# Side-chain swaps in a minibinder against FlgC

The target was the bacterial flagellar basal-body rod protein FlgC.

Target sequence: MISAVNSTVSALQAYKTQMEVTSNNVANVNTEGFKKSKATLKEGDNGDVQVDVNRINTPGHRYQELDGDQMVEKETSNVDLAEEFPQMMVTQHAYKANMKVLQAQDEMLGATLDILG

Starting binder sequence: SIQAKKDAKAINKALQEIVARAIRGELDDKKLDKALAKVVKMIDDSAMSDKEKKKEYIAVAALRTAKLIFIEIDNTLNAANHN

Co-folded model of the target and the binder:
Amino acid sequence: MISAVNSTVSALQAYKTQMEVTSNNVANVNTEGFKKSKATLKEGDNGDVQVDVNRINTPGHRYQELDGDQMVEKETSNVDLAEEFPQMMVTQHAYKANMKVLQAQDEMLGATLDILG
Amino acid sequence: SIQAKKDAKAINKALQEIVARAIRGELDDKKLDKALAKVVKMIDDSAMSDKEKKKEYIAVAALRTAKLIFIEIDNTLNAANHN
Repeated sequence: MISAVNSTVSALQAYKTQMEVTSNNVANVNTEGFKKSKATLKEGDNGDVQVDVNRINTPGHRYQELDGDQMVEKETSNVDLAEEFPQMMVTQHAYKANMKVLQAQDEMLGATLDILG
Repeated sequence: SIQAKKDAKAINKALQEIVARAIRGELDDKKLDKALAKVVKMIDDSAMSDKEKKKEYIAVAALRTAKLIFIEIDNTLNAANHN
């Protein structure tokens, strides 16, 4: 019972981390050469939700740009807003579901909201 | 152009700072709106192409959405005492 509450709280914290990572990616959509990160959720041995944040090294688009009289090769950010927006929506739905689970767990346990504190 | 690159760099830095402040818990909804409005004005006034400006406007909208979710999660976790 208490470990189910801790699992739900850790999931909410993990979704917050996912949104932080996504926000940082979005803030760098036009940063030349930027490599995005991805927050991957996994279940820990104790039933809690753990987060791994890894950099994704997939190359951005390379292009030629005139710098004075010379053409130099540049590379775009590998951030794709068409991927980031749907992920944000998935994360939003998942955290709302976990909030509902926490509320039900709290009703069954009588004192669980003080733990979140 | 050189000015477009400078503008894009400044806009990206401003967005990165907004994200950093949000992660540190320094922005409420009102402060976020003010900070993003400043970035919108920077985009409006920039030398970037319309296509580049569109990408930055979309990034602003995405950050607005993401931050609202942060605030809601934090409020839920902090409001642990039945109020």

All structures and outcomes described here are computational estimates rather than measurements.

## Step 1: D74T

With the binder swap D74T, affinity for the target was predicted to decrease. D74, on the binder's third helix, had rested against target K16 and formed a salt bridge with it. Threonine has no charge to offer that lysine, and its branched side chain is less suited to a helix. Either property may have mattered, but the variant could not be placed reliably on the target. The starting design remained the running best.

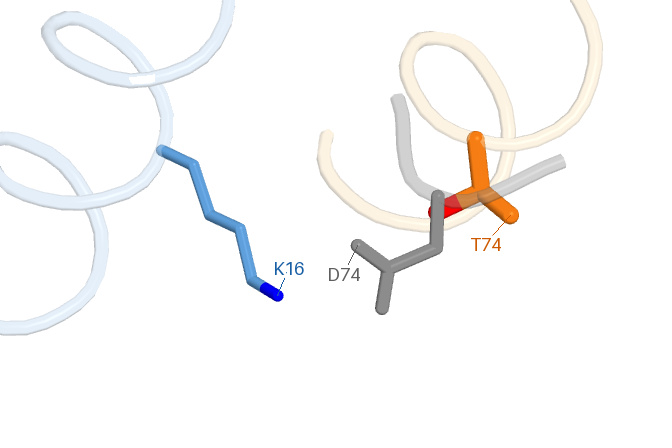
D74T beside target K16, with the variant laid onto the earlier design's pose, the old side chain in gray, the new one in orange and the target in blue. Throughout, dashed lines are the polar contacts of just the one model drawn; the text follows the consensus of the predictions, so the two can differ.

## Step 2: K55D/T65P/N81Q

Modelled binding under K55D/T65P/N81Q was impaired, and these helix 3 swaps were set aside. Binder K55 had hydrogen-bonded to target N30, whereas D55 lay against target L81. T65 had packed against target M88, but P65 only grazed target Q92. Q81 gave up the faint touch of N81 on target L113, and binder I58 lost target F85.

Proline is a likely culprit because it interrupts a helix's backbone hydrogen bonds, although this step did not isolate it.

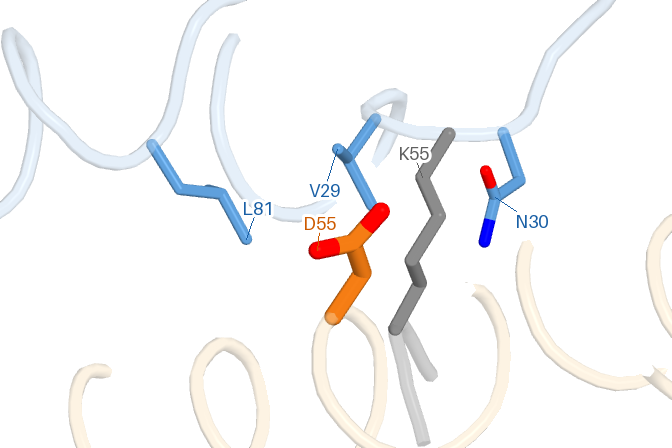
K55D with target V29, N30 and L81.

## Step 3: E56I/A62Y/F70K

The binder bearing E56I/A62Y/F70K was predicted to engage the target far less tightly than the running best, and was dropped. Along helix 3, E56 had hydrogen-bonded to target N30, A62 had nestled against target V26, F85 and M88, and F70 had covered target K16, M19 and E20.

No dependable model of the new complex emerged. Isoleucine cannot make the side-chain hydrogen bond, tyrosine may have crowded the alanine's site, and lysine may have repelled target K16, but their shares in the loss are unknown.

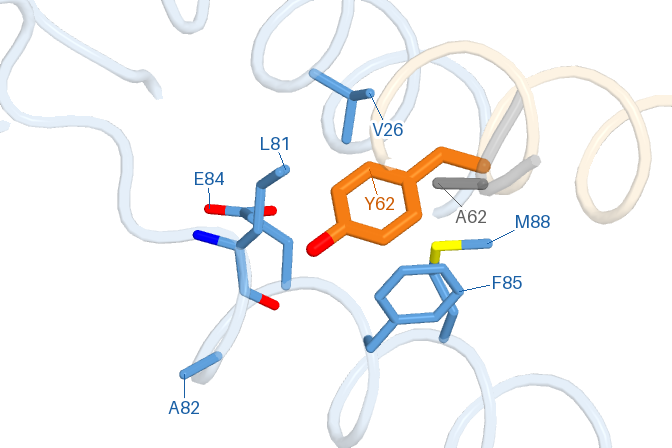
A62Y laid onto the earlier design's pose, among target V26, L81, F85 and M88.

## Step 4: E56H/A59T/A80I

After E56H/A59T/A80I, the interface was predicted to be far more stable, and the variant became the running best. All three swaps lay on helix 3. A59 had only brushed target V26, V29 and L81, whereas T59 packed against both valines and hydrogen-bonded to target N30. Threonine's methyl and hydroxyl groups suit such a boundary between nonpolar and polar surface. A80 had contacted target L113, while the larger I80 reached the hydrophobic target residues V9 and L102. H56 leaned on target N30 in place of the hydrogen bond from E56.

Elsewhere, binder K55 lost its hydrogen bond to target N30, and binder Q16 and I58 lost their packing with target A27 and L81, respectively. The new contacts apparently outweighed these losses, though the credit belongs to the swaps as a group.

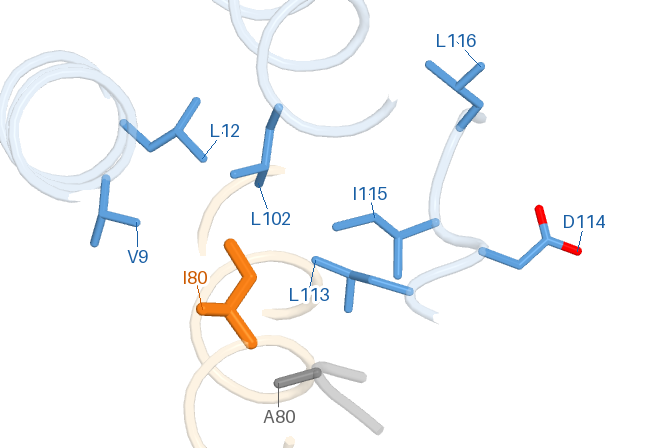
A80I among target V9, L12, L102 and L113.

## Step 5: F70Q

F70Q against the running best was a tie in predicted binding, so F70 stayed. Its ring had spanned target K16, M19 and E20 from helix 3, and glutamine kept only the M19 contact. The broader aromatic coverage therefore seemed to add little that a flexible, neutral side chain could not supply.

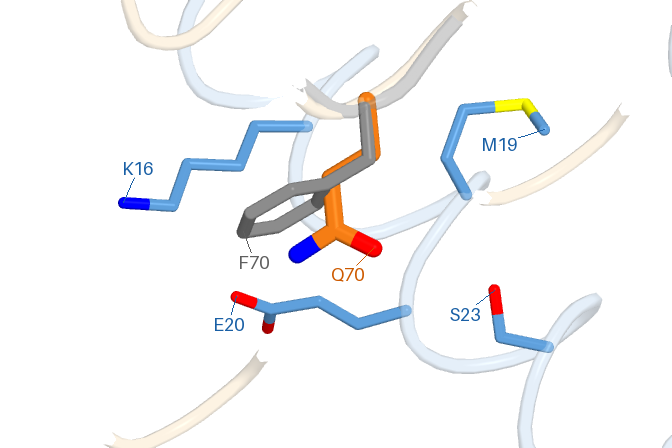
F70Q facing target K16, M19, E20 and S23.

## Step 6: D74W

With D74W, affinity was expected to fall sharply, and the swap was discarded. The salt bridge to target K16 vanished, and tryptophan found no lasting partner. Other helix 3 contacts went too: binder T65 with target M88, binder F70 with target M19, and binder I73 with target Y15. The bulky ring may have disturbed the seating of the helix in addition to removing a favorable charge.

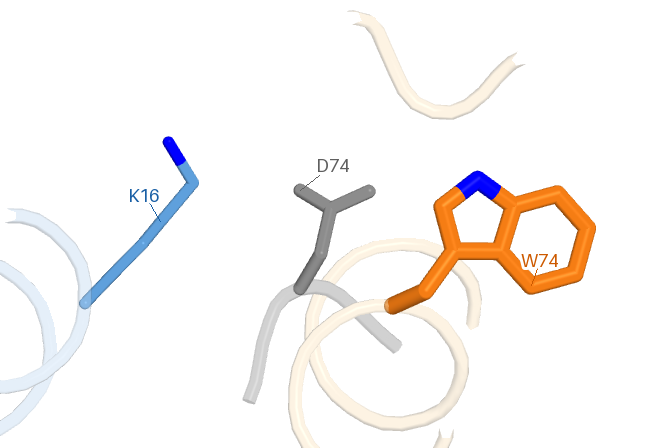
D74W beside target K16.

## Step 7: N12Q

Computed binding under N12Q was weakened, and the binder kept N12. This helix 1 asparagine had packed against target N30 and hydrogen-bonded to its backbone. Glutamine preserved the packing but not the bond. Both residues end in an amide, so the extra methylene probably carried that group out of alignment with the target loop.

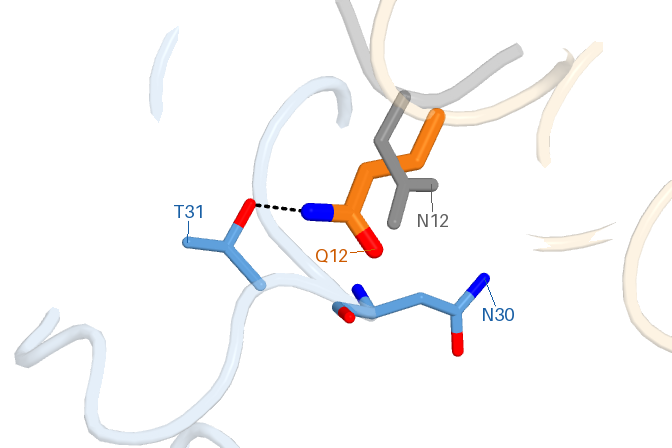
N12Q beside target N30 and T31.

## Step 8: L15F/L63Y/T76I

The binder carrying L15F/L63Y/T76I was modelled as holding the target far less tightly than the running best, and was not retained. On helix 1, L15 had only skimmed target A27. On helix 3, L63 had sat against target S23 and V26, while T76 had packed against target Y95 and M99 and hydrogen-bonded to the tyrosine.

The variant's placement was too uncertain to reveal new contacts. Tyrosine may have been too large at position 63, and I76 lacked threonine's hydroxyl, but neither swap was tested alone.

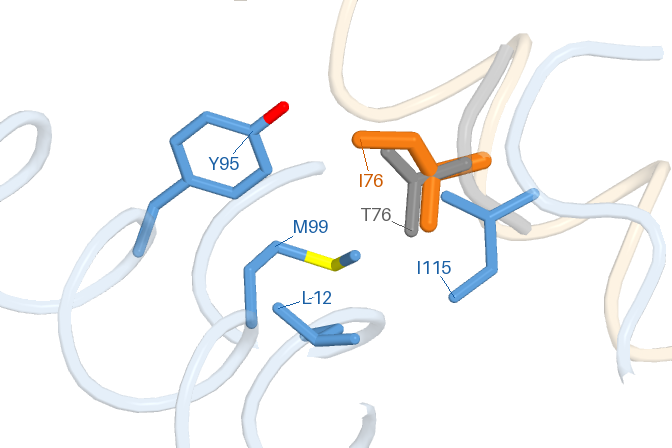
T76I with target L12, Y95, M99 and I115.

## Step 9: K67L

The computed interface after K67L was more stable, and this variant became the running best. Leucine lay against target S23 just as lysine had, while its helix 3 neighbor A66 gained a contact with target M88. Leucine favors helices and offers a hydrocarbon surface without a charge that needs solvation, which may have let this stretch settle more snugly against the target.

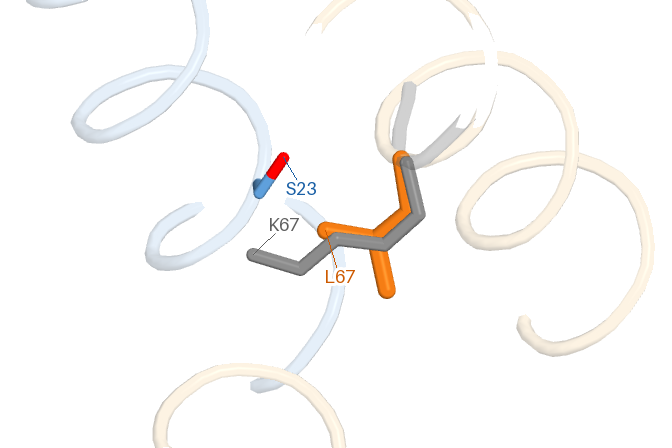
K67L beside target S23.

## Step 10: I73R

In predicted binding, I73R against the running best gave a large advantage to the running best. I73, on helix 3, had fitted among target Y15, K16 and Y95. Arginine still touched K16 and Y95, but lost Y15 and brought its positive charge close to that of the lysine. Binder T65 also parted from target M88, and binder A66 and L67 from target S23. Repulsion at a site suited to nonpolar packing plausibly shifted the helix, and I73 was kept.

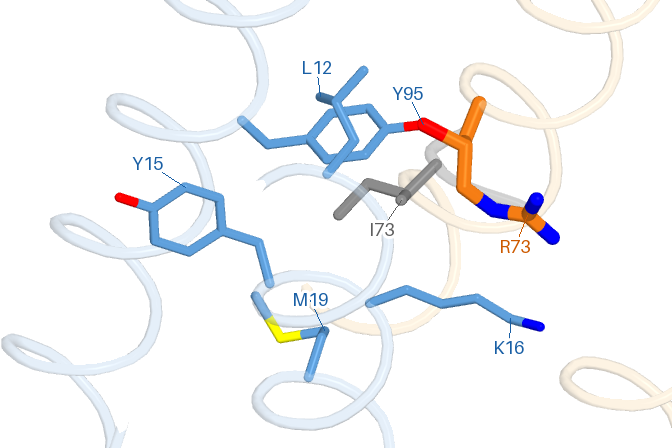
I73R among target L12, Y15, K16, M19 and Y95.

## Step 11: E72I

With E72I, affinity was expected to stay about level, and the running best was unchanged. Glutamate and isoleucine both rested against target Y95 from helix 3. The contact therefore appeared not to depend on the negative charge, and a more hydrophobic side chain brought no evident benefit.

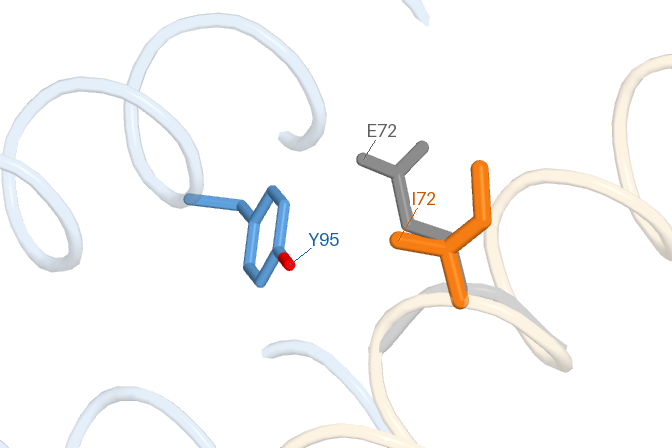
E72I beside target Y95.

## Step 12: A62L/D74S/I80Y

Predicted binding under A62L/D74S/I80Y was roughly preserved, and these helix 3 swaps were not carried forward. L62 met target L81 and F85 as alanine had. S74 gave up the salt bridge and scarcely reached target K16. Y80 kept the contacts of I80 with target V9 and L102 and added target L113.

Extra packing may have offset the lost charge pair, or serine may simply have been easier to accommodate at position 74 than threonine or tryptophan. The combined swap could not distinguish these readings.

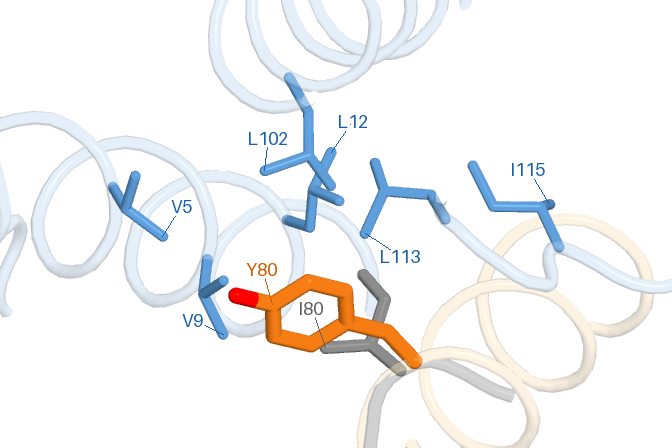
I80Y among target V9, L12, L102 and L113.

## Step 13: L15F/V19A/N83Q

The binder bearing L15F/V19A/N83Q was computed to engage the target about as tightly as the running best, which was retained. On helix 1, F15 made fuller contact with target A27 than leucine had. V19 had packed against target S23, whereas A19 only brushed target S23, N24 and A27. At the binder's tail, Q83 touched target L113 as N83 had. The helix 1 changes may have cancelled out, or each may have mattered little.

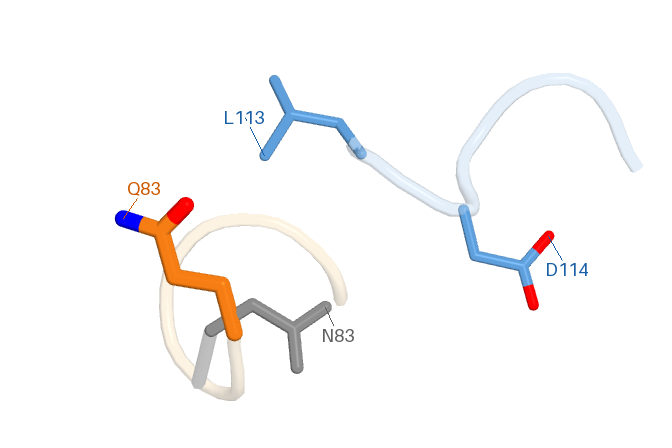
N83Q beside target L113 and D114.

## Step 14: V19N/A66F/L67K

After V19N/A66F/L67K, the modelled interface was far less stable, and the variant was rejected. On helix 1, N19 replaced valine's packing against target S23 with hydrogen bonds to target S23 and N24 and a contact with target A27. On helix 3, F66 kept alanine's partners, target S23 and M88, and added target T22, V26 and F85. K67 hydrogen-bonded to target S23, where leucine had packed.

Binder I73 gained target M19, but binder A62 lost target L81, and binder L63 lost target S23 and V26. The large ring may have displaced its neighbors, and the new polar bonds may not have repaid the cost of shedding water. The step also undid the favorable K67L swap, so the loss cannot be assigned to F66 alone.

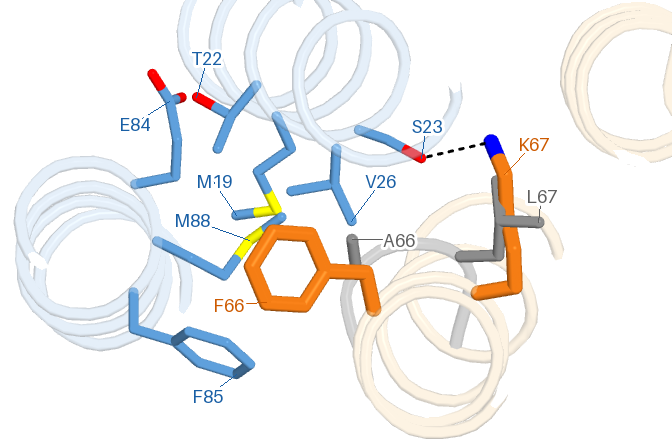
A66F and L67K with target T22, S23, V26, F85 and M88.

## Step 15: E72A

E72A and the running best came out about even in computed binding, and E72 stayed. Alanine still packed against target Y95, and its backbone formed a hydrogen bond with that residue. Together with E72I, this suggested that position 72 could meet the tyrosine with quite different side chains.

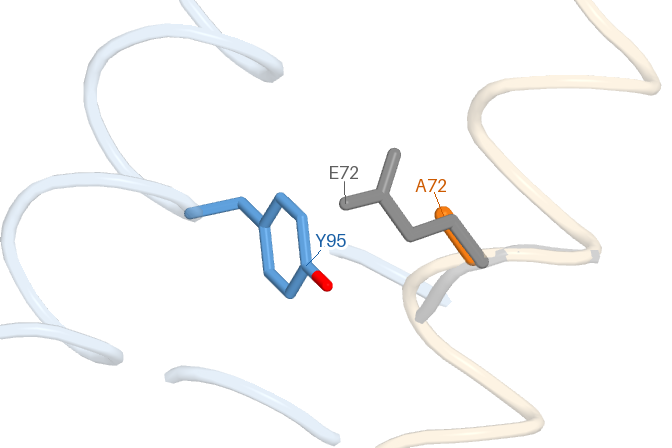
E72A beside target Y95.

## Step 16: K55D

With K55D alone, affinity was predicted to hold about steady, and the swap was not adopted. Lysine and aspartate both made only glancing contact with target N30, while binder K5 gained a hydrogen bond to the backbone of target L66. This tolerance pointed toward T65P or N81Q as the source of the loss in step 2. The comparison was imperfect, however, because K55 had still hydrogen-bonded to target N30 in the starting design.

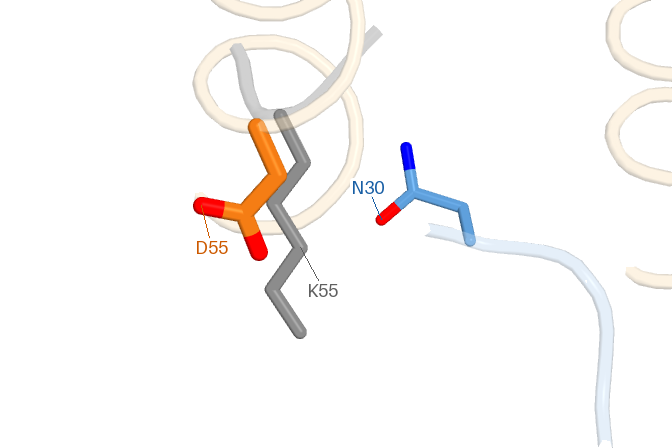
K55D beside target N30.

## The overall best: E56H/A59T/K67L/A80I

The highest-ranked design combined the swaps of steps 4 and 9. Its predicted binding was far better than that of the start, and its interface was modelled with confidence.

Final binder sequence: SIQAKKDAKAINKALQEIVARAIRGELDDKKLDKALAKVVKMIDDSAMSDKEKKKHYITVAALRTALLIFIEIDNTLNAINHN

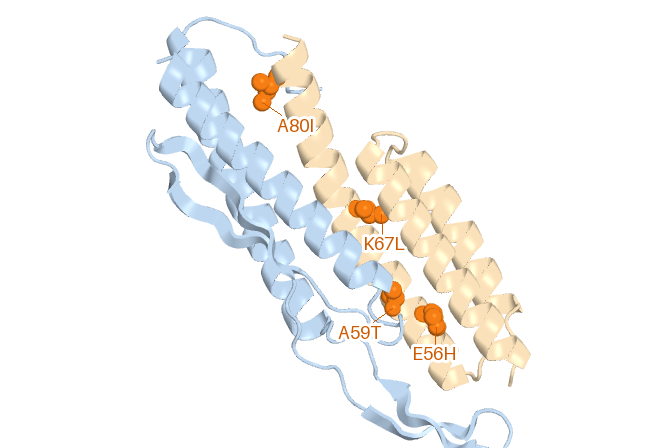
The whole final complex, with the target in pale blue, the binder in pale orange and the side chains changed by E56H/A59T/K67L/A80I as orange spheres.

## What FlgC wants from a binder

The predictions favored a largely nonpolar face on binder helix 3. A62, L63, T65, A66 and I69 covered the target surface around M19, S23, V26, F85 and M88, and leucine was preferred to lysine at position 67. Farther along, I73 fitted among target Y15, K16 and Y95, and a sizeable hydrophobic residue at position 80 reached target V9 and L102.

Short polar side chains completed the favored interface. Binder N12, on helix 1, bonded to the backbone of target N30, and binder T59 and T76 combined packing with hydrogen bonds to target N30 and Y95, respectively. Binder D74 paired with target K16, although serine was tolerated there alongside other swaps. Binder positions 55, 70 and 72 accepted some single swaps with little predicted effect.

The models argued against a positive charge at binder position 73, threonine or tryptophan at 74, and the longer amide at 12. Proline at 65 and aromatic rings at 62, 63 or 66 also appeared unfavorable, though only on the evidence of combined swaps. Across the series, predicted affinity seemed to follow the fit and chemistry of the contacts more than their abundance.